Designing an antibody against an ASCH domain-containing protein

Our target was an ASCH domain-containing protein, or possibly one domain of it. The site spanned strands, loops and neighbouring helices, with acidic side chains alongside aromatic ones.

The target sequence: MTPQEMWNIYKQINPSIGDEIDAWAFGVEADLLADLVLRGEKTATASAYDLYTVEDEPLPQEGTFDVILDSQNQAVCIVEITKVSVQPFHQVSVDHAFKEGEGDKSLAYWRQVHEEFFTEWLEEAGLTFTPDSKVVLEEFRKVYPL

The starting antibody Fv: VH: DVQLQESGPSLVKPSQTLSLTCSVTGDKRKVPGFSWIRKFPGNRLEYMGYVKIEYRTSYNPSLKSRISITRDTSKNQYYLDLNSVTTEDTATYYCANNKLDYWGQGTLVTVSA VL: DIVLTQSPATLSVTPGNSVSLSCRASQSISNNLHWYQQKSHESPRLLIKAASELMSGIPSRFSGSGSGTDFTLSINSVETEDFGMYFCQQDQSSIKTFGGGTKLEIK

Structure prediction before any mutation:
């Protein structure tokens, strides 16, 4: 199913979503993470705040809808962004790590994995990752399939 | 100072996959993420999609999931694969950073039997 | 999709005169509108970002204005190197779109 096909089906359920489709795949473990979202085990994600500035992109917005793709760019589900916050990495909560749904869902696992990725990605942009580096936290819910 | 250079075939047959490479030299911090754009005969520009530093991708829905954009950080290269091409995919293909302020020179790809 | 309509399609001008190029968006895009120049056999070059911010190295005879749906690129005292294609581009949406272009040519 293409993103356009899934969007059209969901628009019959929620006519307010408009015609602009934001479809994307997770950068790491795209099939696994998309399946976690589909099953309701992953309801949050995190990204590096400084990369939005480097790439000149707006922060995610609450109340918008995204199509989650698999590794073959097929639509898996639609999510609604329900909360966006920005905070230092060291302040990310046990509750957020649980909502990310990855690994054993522990904060320790979450910190280990994300410290590794954020360090690599910020260094590629000529920046340094520290525990004070800001992260963008998004919470979302799957709205389609129902 | 950063330089982008497209490379790949100039002629592709219908139904085949078009595969292009973008090579980045110089200050890579100015190309943190990466886009492909094409210019059709008649001067119409189409944004095809991007890949970010964190490997997240997004594609123009008009391409009907035929597109894949990938990167190899060890080679400072970014790739475009466009599957199942037709003569309507004949265009000059550009790579650019996600801000679209650094562009390659472009490569003309003709799709013809 | 956000449609950008550029007018005129072709603009003939004598060097030394001033011109204005129009770009109209199908919905409000705030100031998320950018202007590019493309000369024959060259890649696009970013002139103006965010409707009005002149890029480094671009001559001061170029300027941009507008917000919302109506945007203008102005060239004060056109020079011979200015002839070519001009495109507007929006990034209000995640899928960027371009206008159809205005050809600036010698009169």
């Amino acid at each position: 199913m293409t993103p356009q096909e899934m969007w059209n089906i969901y628009k019959q359920i929620n006519p307010s979503i408009g015609d602009e489709i934001d479809a994307w795949a997770f950068g790491v473990e795209a099939d696994l993470l998309a399946d976690l979202v589909l099953r309701g085990e992953k309801t949050a994600t995190a990204s590096a705040y400084d990369l939005y500035t480097v790439e000149d992109e707006p922060l995610p917005q609450e109340g918008t809808f995204d199509v989650i793709l698999d590794s073959q760019n097929q639509a898996v589900c639609i999510v609604e962004i329900t909360k966006v916050s920005v905070q230092p990495f060291h302040q990310v909560s046990v509750d957020h790590a649980f909502k990310e749904g990855e690994g054993d869902k522990s904060l320790a696992y979450w910190r280990q994995v994300h410290e590794e990725f954020f360090t690599e990605w910020l260094e590629e942009a000529g920046l340094t990752f520290t525990p004070d580096s800001k992260v963008v936290l998004e919470e979302f819910r799957k709205v389609y399939p129902l | 100072d950063v330089q982008l250079q497209e490379s790949g075939p100039s002629l592709v047959k219908p139904s085949q996959t078009l595969s292009l490479t973008c090579s980045v030299t110089g200050d890579k911090r100015k190309v943190p993420g990466f886009s492909w754009i094409r210019k059709f005969p008649g001067n119409r520009l189409e944004y095809m999609g991007y890949v970010k530093i964190e490997y997240r991708t997004s594609y123009n829905p008009s391409l009907k999931s035929r597109i894949s954009i990938t990167r190899d950080t060890s080679k400072n290269q970014y790739y475009l694969d466009l599957n199942s091409v037709t003569t309507e995919d004949t265009a000059t293909y550009y790579c650019a950073n996600n801000k679209l302020d650094y562009w390659g020179q472009g490569t003309l790809v003709t799709v013809s039997a | 999709d956000i449609v950008l309509t550029q007018s005129p399609a072709t603009l003939s001008v004598t060097p030394g005169n001033s011109v204005s190029l129009s770009c109209r968006a199908s919905q409000s895009i705030s100031n998320n509108l950018h202007w590019y120049q493309q000369k024959s056999h060259e890649s696009p070059r970013l002139l103006i970002k965010a409707a009005s911010e002149l890029m480094s190295g671009i001559p001061s005879r170029f300027s941009g204005s507008g917000s919302g749906t109506d945007f203008t690129l102005s060239i004060n005292s056109v020079e011979t190197e200015d002839f070519g294609m001009y495109f507007c581009q929006q990034d209000q949406s995640s899928i960027k779109t371009f206008g159809g272009g205005t050809k600036l040519e010698i009169k």

All structures and binding effects here were computed, and experiments would be needed to confirm them. Residues were numbered sequentially along each chain, not by an antibody scheme.

At the start, heavy-chain CDR-H2 lay along target A23 to G27 and reached target W121, while light-chain CDR-L3 sat by target E20. Each variant was built on the best design so far, the working design, and compared with it.

1. Heavy-chain Y55N, S58D and Y59S reduced predicted binding. N55 gained a hydrogen bond to the target G27 backbone, but D58 traded serine's bond to the target A23 backbone for a negative charge near target D22. Heavy-chain positions 59 and 65 also lost hold of target N73. Repulsion and lost packing plausibly outweighed the new bond, and the starting design stayed.

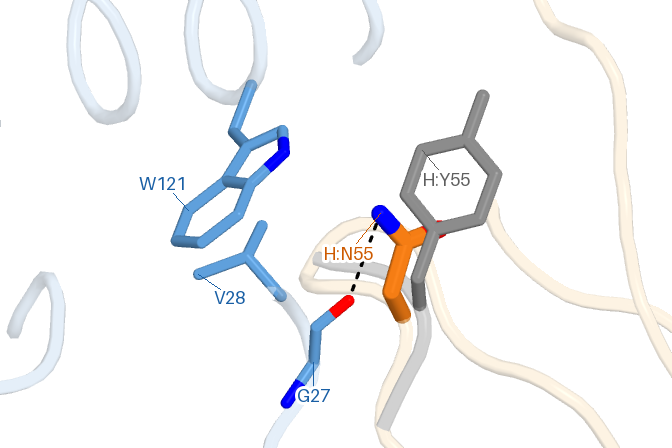
Heavy-chain Y55N by target G27, V28 and W121, with the old side chain gray, the new one orange and target residues blue. Throughout, dashed lines are the polar contacts of just the one model drawn; only those that persist from model to model count as bonds in the text.

2. Heavy-chain E54D improved predicted binding. The glutamate had packed against target W121 while sitting close to the like charge of target E55. Aspartate, one carbon shorter, kept the packing without that close approach, probably easing repulsion. This became the working design.

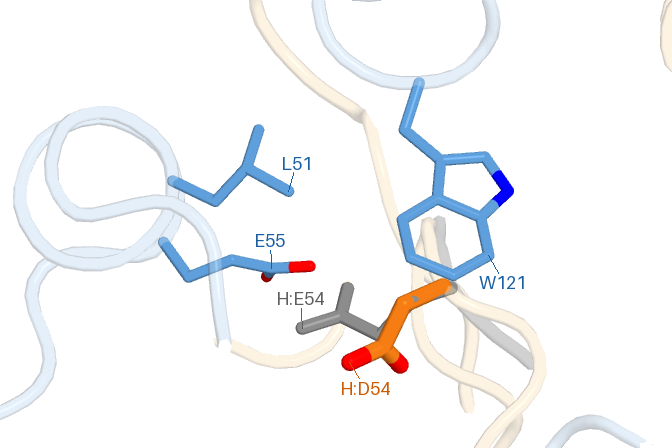
Heavy-chain E54D among target L51, E55 and W121.

3. With heavy-chain R29K and Y55G, predicted binding was essentially unchanged. In CDR-H1, lysine rested on target A125 and G126 as arginine had. Glycine gave up tyrosine's packing against target G27 and W121, suggesting that the ring added little. Neither edit was kept.

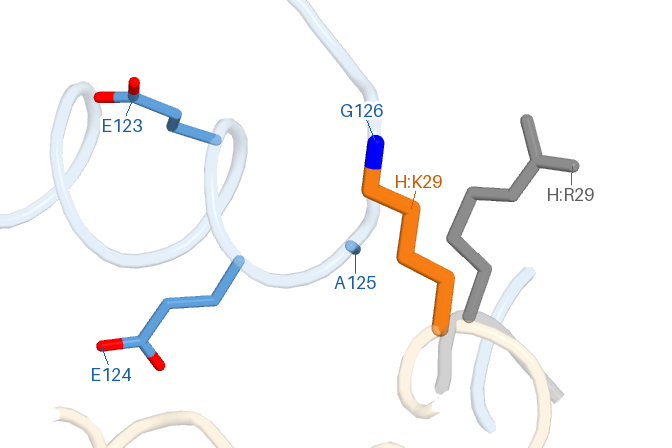
Heavy-chain R29K beside target E124, A125 and G126.

4. Heavy-chain Y55V and R56K, with light-chain S93Y, came out about level in the prediction. Valine still met target G27 and W121, and lysine still lay against target W24. The light-chain tyrosine reached target I21 as well as E20, with no evident net benefit, so the working design stood.

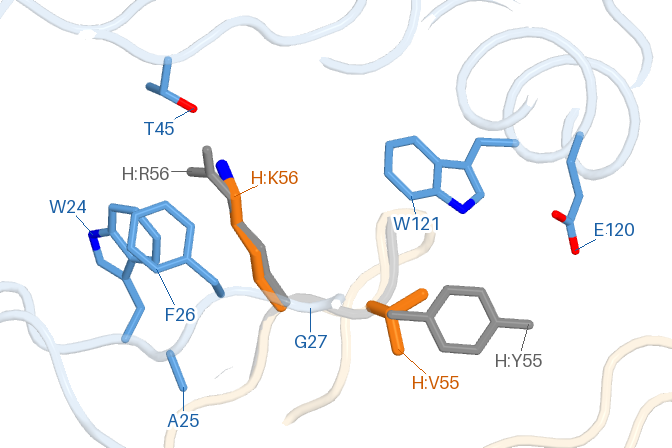
Heavy-chain R56K and Y55V near target W24, G27 and W121.

5. With heavy-chain I53V and Y55G and light-chain S94R, predicted affinity rose. Valine kept isoleucine's contacts with target L51, W121 and E124, while glycine only grazed the surface. In CDR-L3, arginine replaced serine's hydrogen bond to target D22 with a salt bridge and packing, and heavy-chain K99 gained a salt bridge to target D56. Better charge pairing was a plausible cause, though no edit was isolated. All three were carried forward.

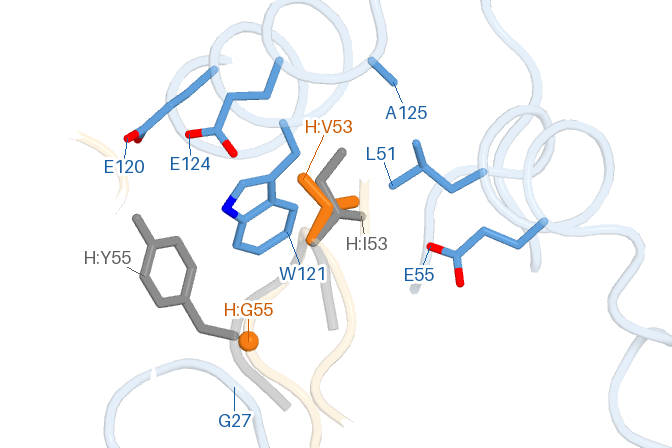
Heavy-chain I53V and Y55G with target G27, L51, W121 and E124.

6. Heavy-chain R29W and K52N, with light-chain Q27Y, came out behind in the prediction. Tryptophan only skimmed target E124 to G126, and the light-chain tyrosine found no lasting contact. Neutral N52 hydrogen-bonded to target E57 where lysine had formed a salt bridge, and heavy-chain K99 lost its bridge to target D56. Weaker charge pairing may have contributed, and the edits were dropped.

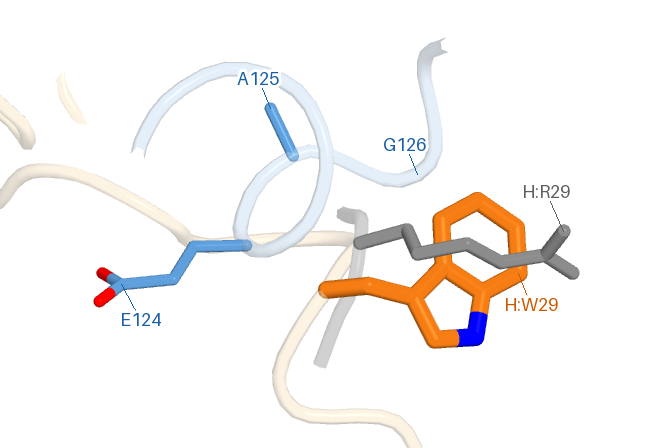
Heavy-chain R29W next to target E124, A125 and G126.

7. Heavy-chain G55F, R56L and Y59F left predicted binding about the same. The phenylalanines lay against target G27 and N73, respectively. Leucine kept contact with target W24 but lost arginine's packing with F26, hydrogen bond to T45 and salt bridge to E138. The contacts did not explain why those losses cost so little. The working design was retained.

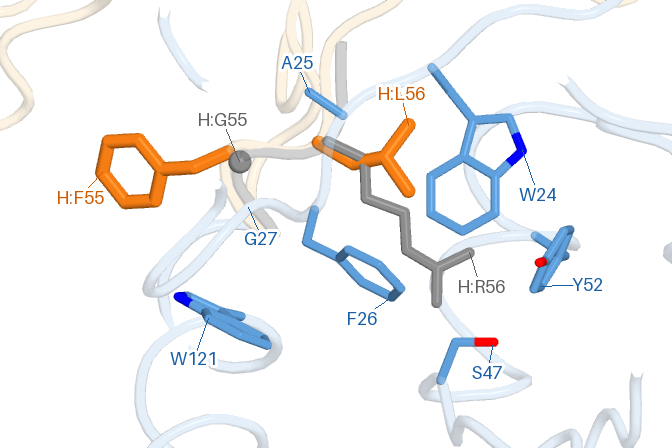
Heavy-chain R56L and G55F near target W24, F26 and G27.

8. With heavy-chain D54L, predicted affinity fell sharply. Aspartate had packed against target W121, and leucine might have seemed a natural partner for that ring. But the variant could not be placed reliably on the target, so its contacts offered no explanation. Since aspartate had also outperformed glutamate, a short, polar side chain seemed to suit this position, and D54 stayed.

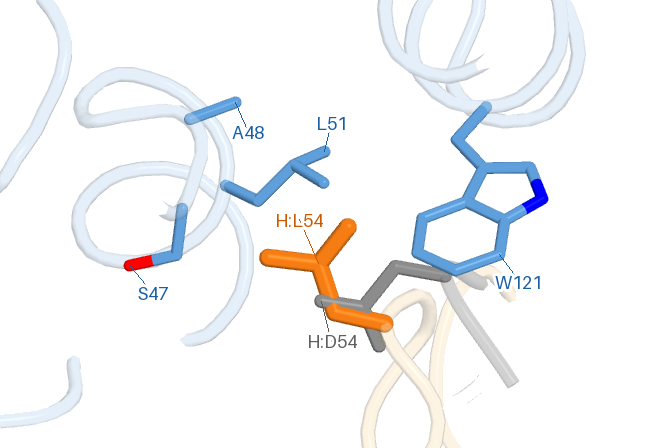
Heavy-chain D54L with target S47, A48, L51 and W121.

9. Heavy-chain T57A made no real difference to predicted binding. This residue's hydrogen bond to target A25 ran from backbone to backbone, so alanine could make it too. Heavy-chain Y59 picked up a contact with target L69, but the edit was not adopted.

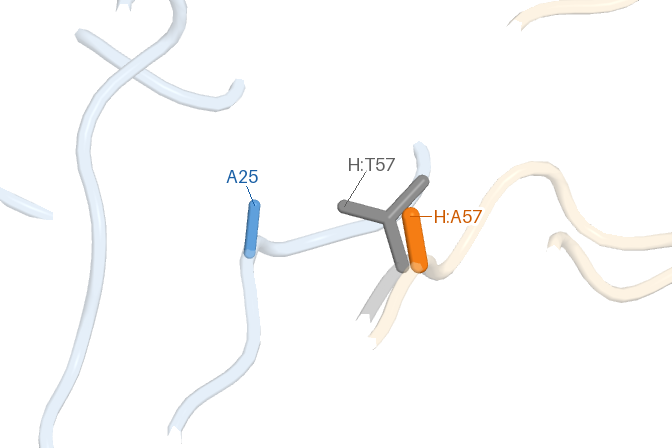
Heavy-chain T57A beside target A25.

10. Heavy-chain K52H and light-chain R94H lowered predicted affinity. Their salt bridges, to target E57 and D22 respectively, both became hydrogen bonds. Histidine is mostly uncharged at neutral pH, so the result suggested that charge mattered at one or both positions. Lysine and arginine remained.

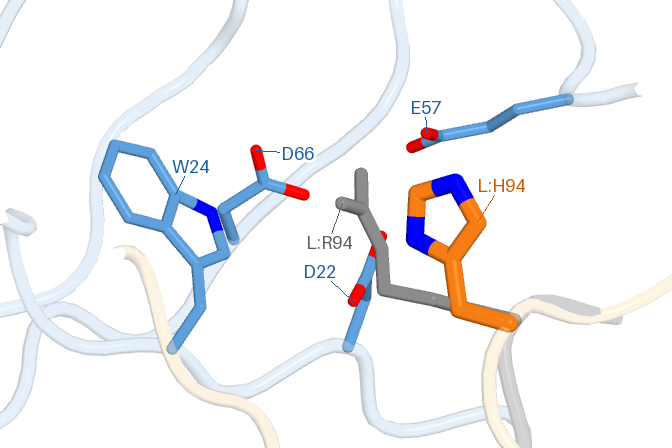
Light-chain R94H among target D22, W24, E57 and D66.

11. After heavy-chain P32K, R56K and Y59Q, predicted binding was reduced. K32 added contact with target V54, and Q59 added packing with target L69 and a hydrogen bond to N73. K56 kept target W24 but lost F26, T45 and E138. Similar losses had been tolerated in variant 7, so another cause was possible, such as removing a proline that stiffened CDR-H1. The variant was set aside.

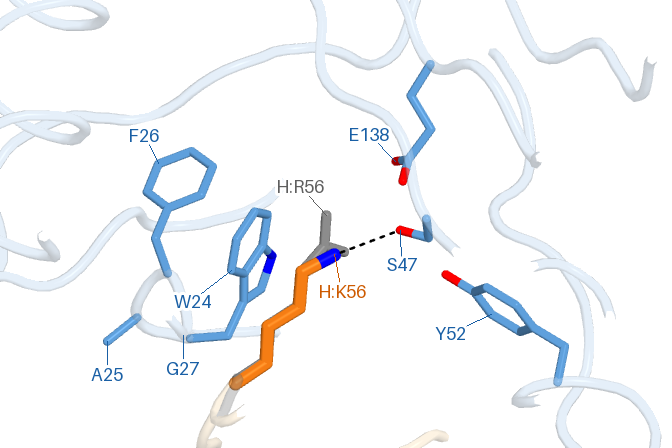
Heavy-chain R56K near target W24, F26 and E138.

12. Heavy-chain N98K left predicted affinity roughly where it was. In CDR-H3, asparagine had hydrogen-bonded to target E55; lysine bonded to that residue's backbone and formed a salt bridge with target E57. Neighbouring heavy-chain K99 lost its bridge to target D56, so gains and losses may have cancelled. N98 was kept.

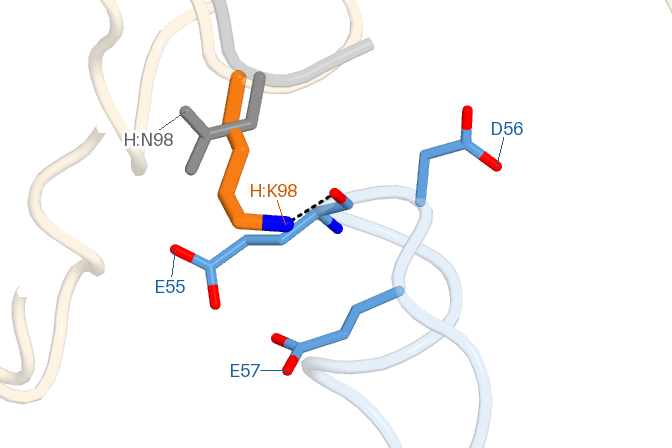
Heavy-chain N98K by target E55, D56 and E57.

13. Light-chain D91S and S93R came out ahead in the prediction. Neither old residue had held a steady contact. Arginine now formed salt bridges with target E20 and D22 and a hydrogen bond to the E20 backbone, while serine removed a negative charge near target D56. Both could have suited this acidic surface, although heavy-chain K99 lost its bridge to D56. The pair entered the working design.

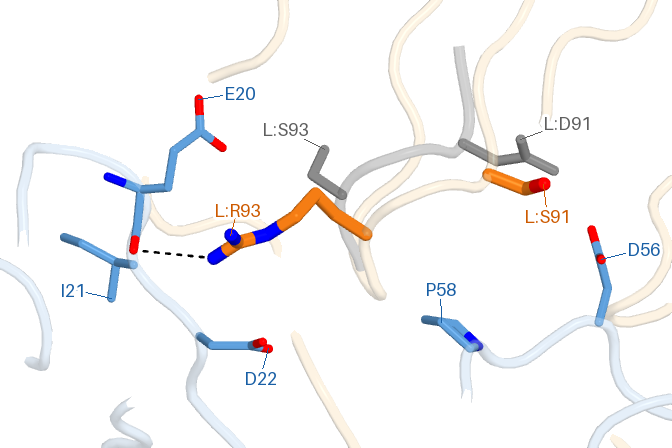
Light-chain S93R and D91S with target E20, D22, D56 and P58.

14. Heavy-chain G55Y and light-chain R93S reduced predicted binding. Tyrosine regained packing against target G27, but serine lost the bridges to target E20 and D22, and light-chain R94 came off target W24. Since exchanging tyrosine and glycine had seemed harmless in variant 3, losing arginine was the likelier cause. Neither reversal was kept.

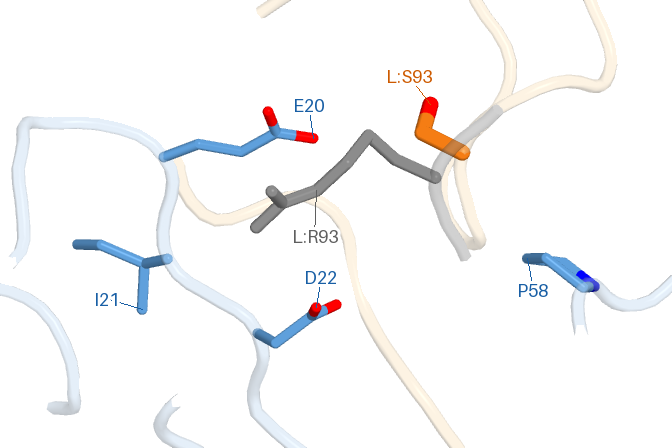
Light-chain R93S beside target E20, I21, D22 and P58.

15. With light-chain K96N, predicted affinity fell. Lysine had hydrogen-bonded to the target D56 backbone, whereas the shorter, neutral asparagine made no persistent contact. Light-chain R94 also lost a salt bridge to target E57, hinting that K96 helped position the loop. The working design stood.

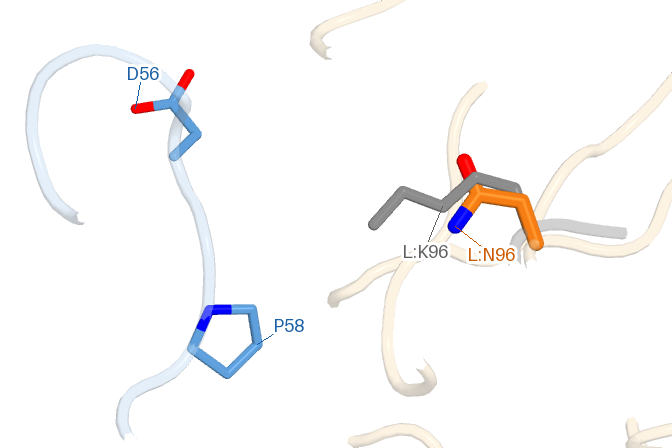
Light-chain K96N near target D56 and P58.

The best design was therefore variant 13, carrying heavy-chain I53V, E54D and Y55G and light-chain D91S, S93R and S94R. It came out far ahead of the start in the prediction, with a confidently modelled interface.

Its sequence: VH: DVQLQESGPSLVKPSQTLSLTCSVTGDKRKVPGFSWIRKFPGNRLEYMGYVKVDGRTSYNPSLKSRISITRDTSKNQYYLDLNSVTTEDTATYYCANNKLDYWGQGTLVTVSA VL: DIVLTQSPATLSVTPGNSVSLSCRASQSISNNLHWYQQKSHESPRLLIKAASELMSGIPSRFSGSGSGTDFTLSINSVETEDFGMYFCQQSQRRIKTFGGGTKLEIK

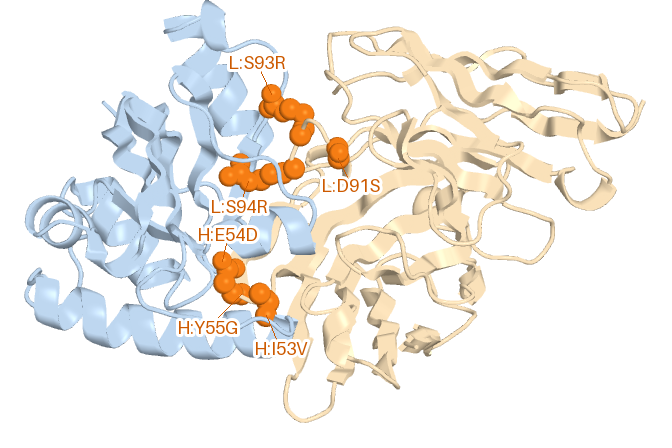
The whole final complex, with the target pale blue, the antibody pale orange and side chains that differ from the start as orange spheres.

So what did this target want? The predictions favored long, positively charged side chains facing its acidic patches: light-chain R93 at target E20 and D22, light-chain R94 at target D22, E57 and D66, light-chain K96 at the target D56 backbone, and heavy-chain K52 at target E57. In heavy-chain CDR-H2, they favored a short aspartate at 54 against target W121, beside an aliphatic residue at 53 and a backbone bond from 57 to target A25. Heavy-chain position 55 appeared to tolerate a wide range of sizes.

The predictions argued most strongly against leucine at heavy-chain 54. They also disfavored variants that placed an acid close to target D22 or E55, or that neutralized those key lysines and arginines. Extra positive charge was not enough by itself, as heavy-chain N98K showed, so each new salt bridge had to be weighed against the contacts lost around it.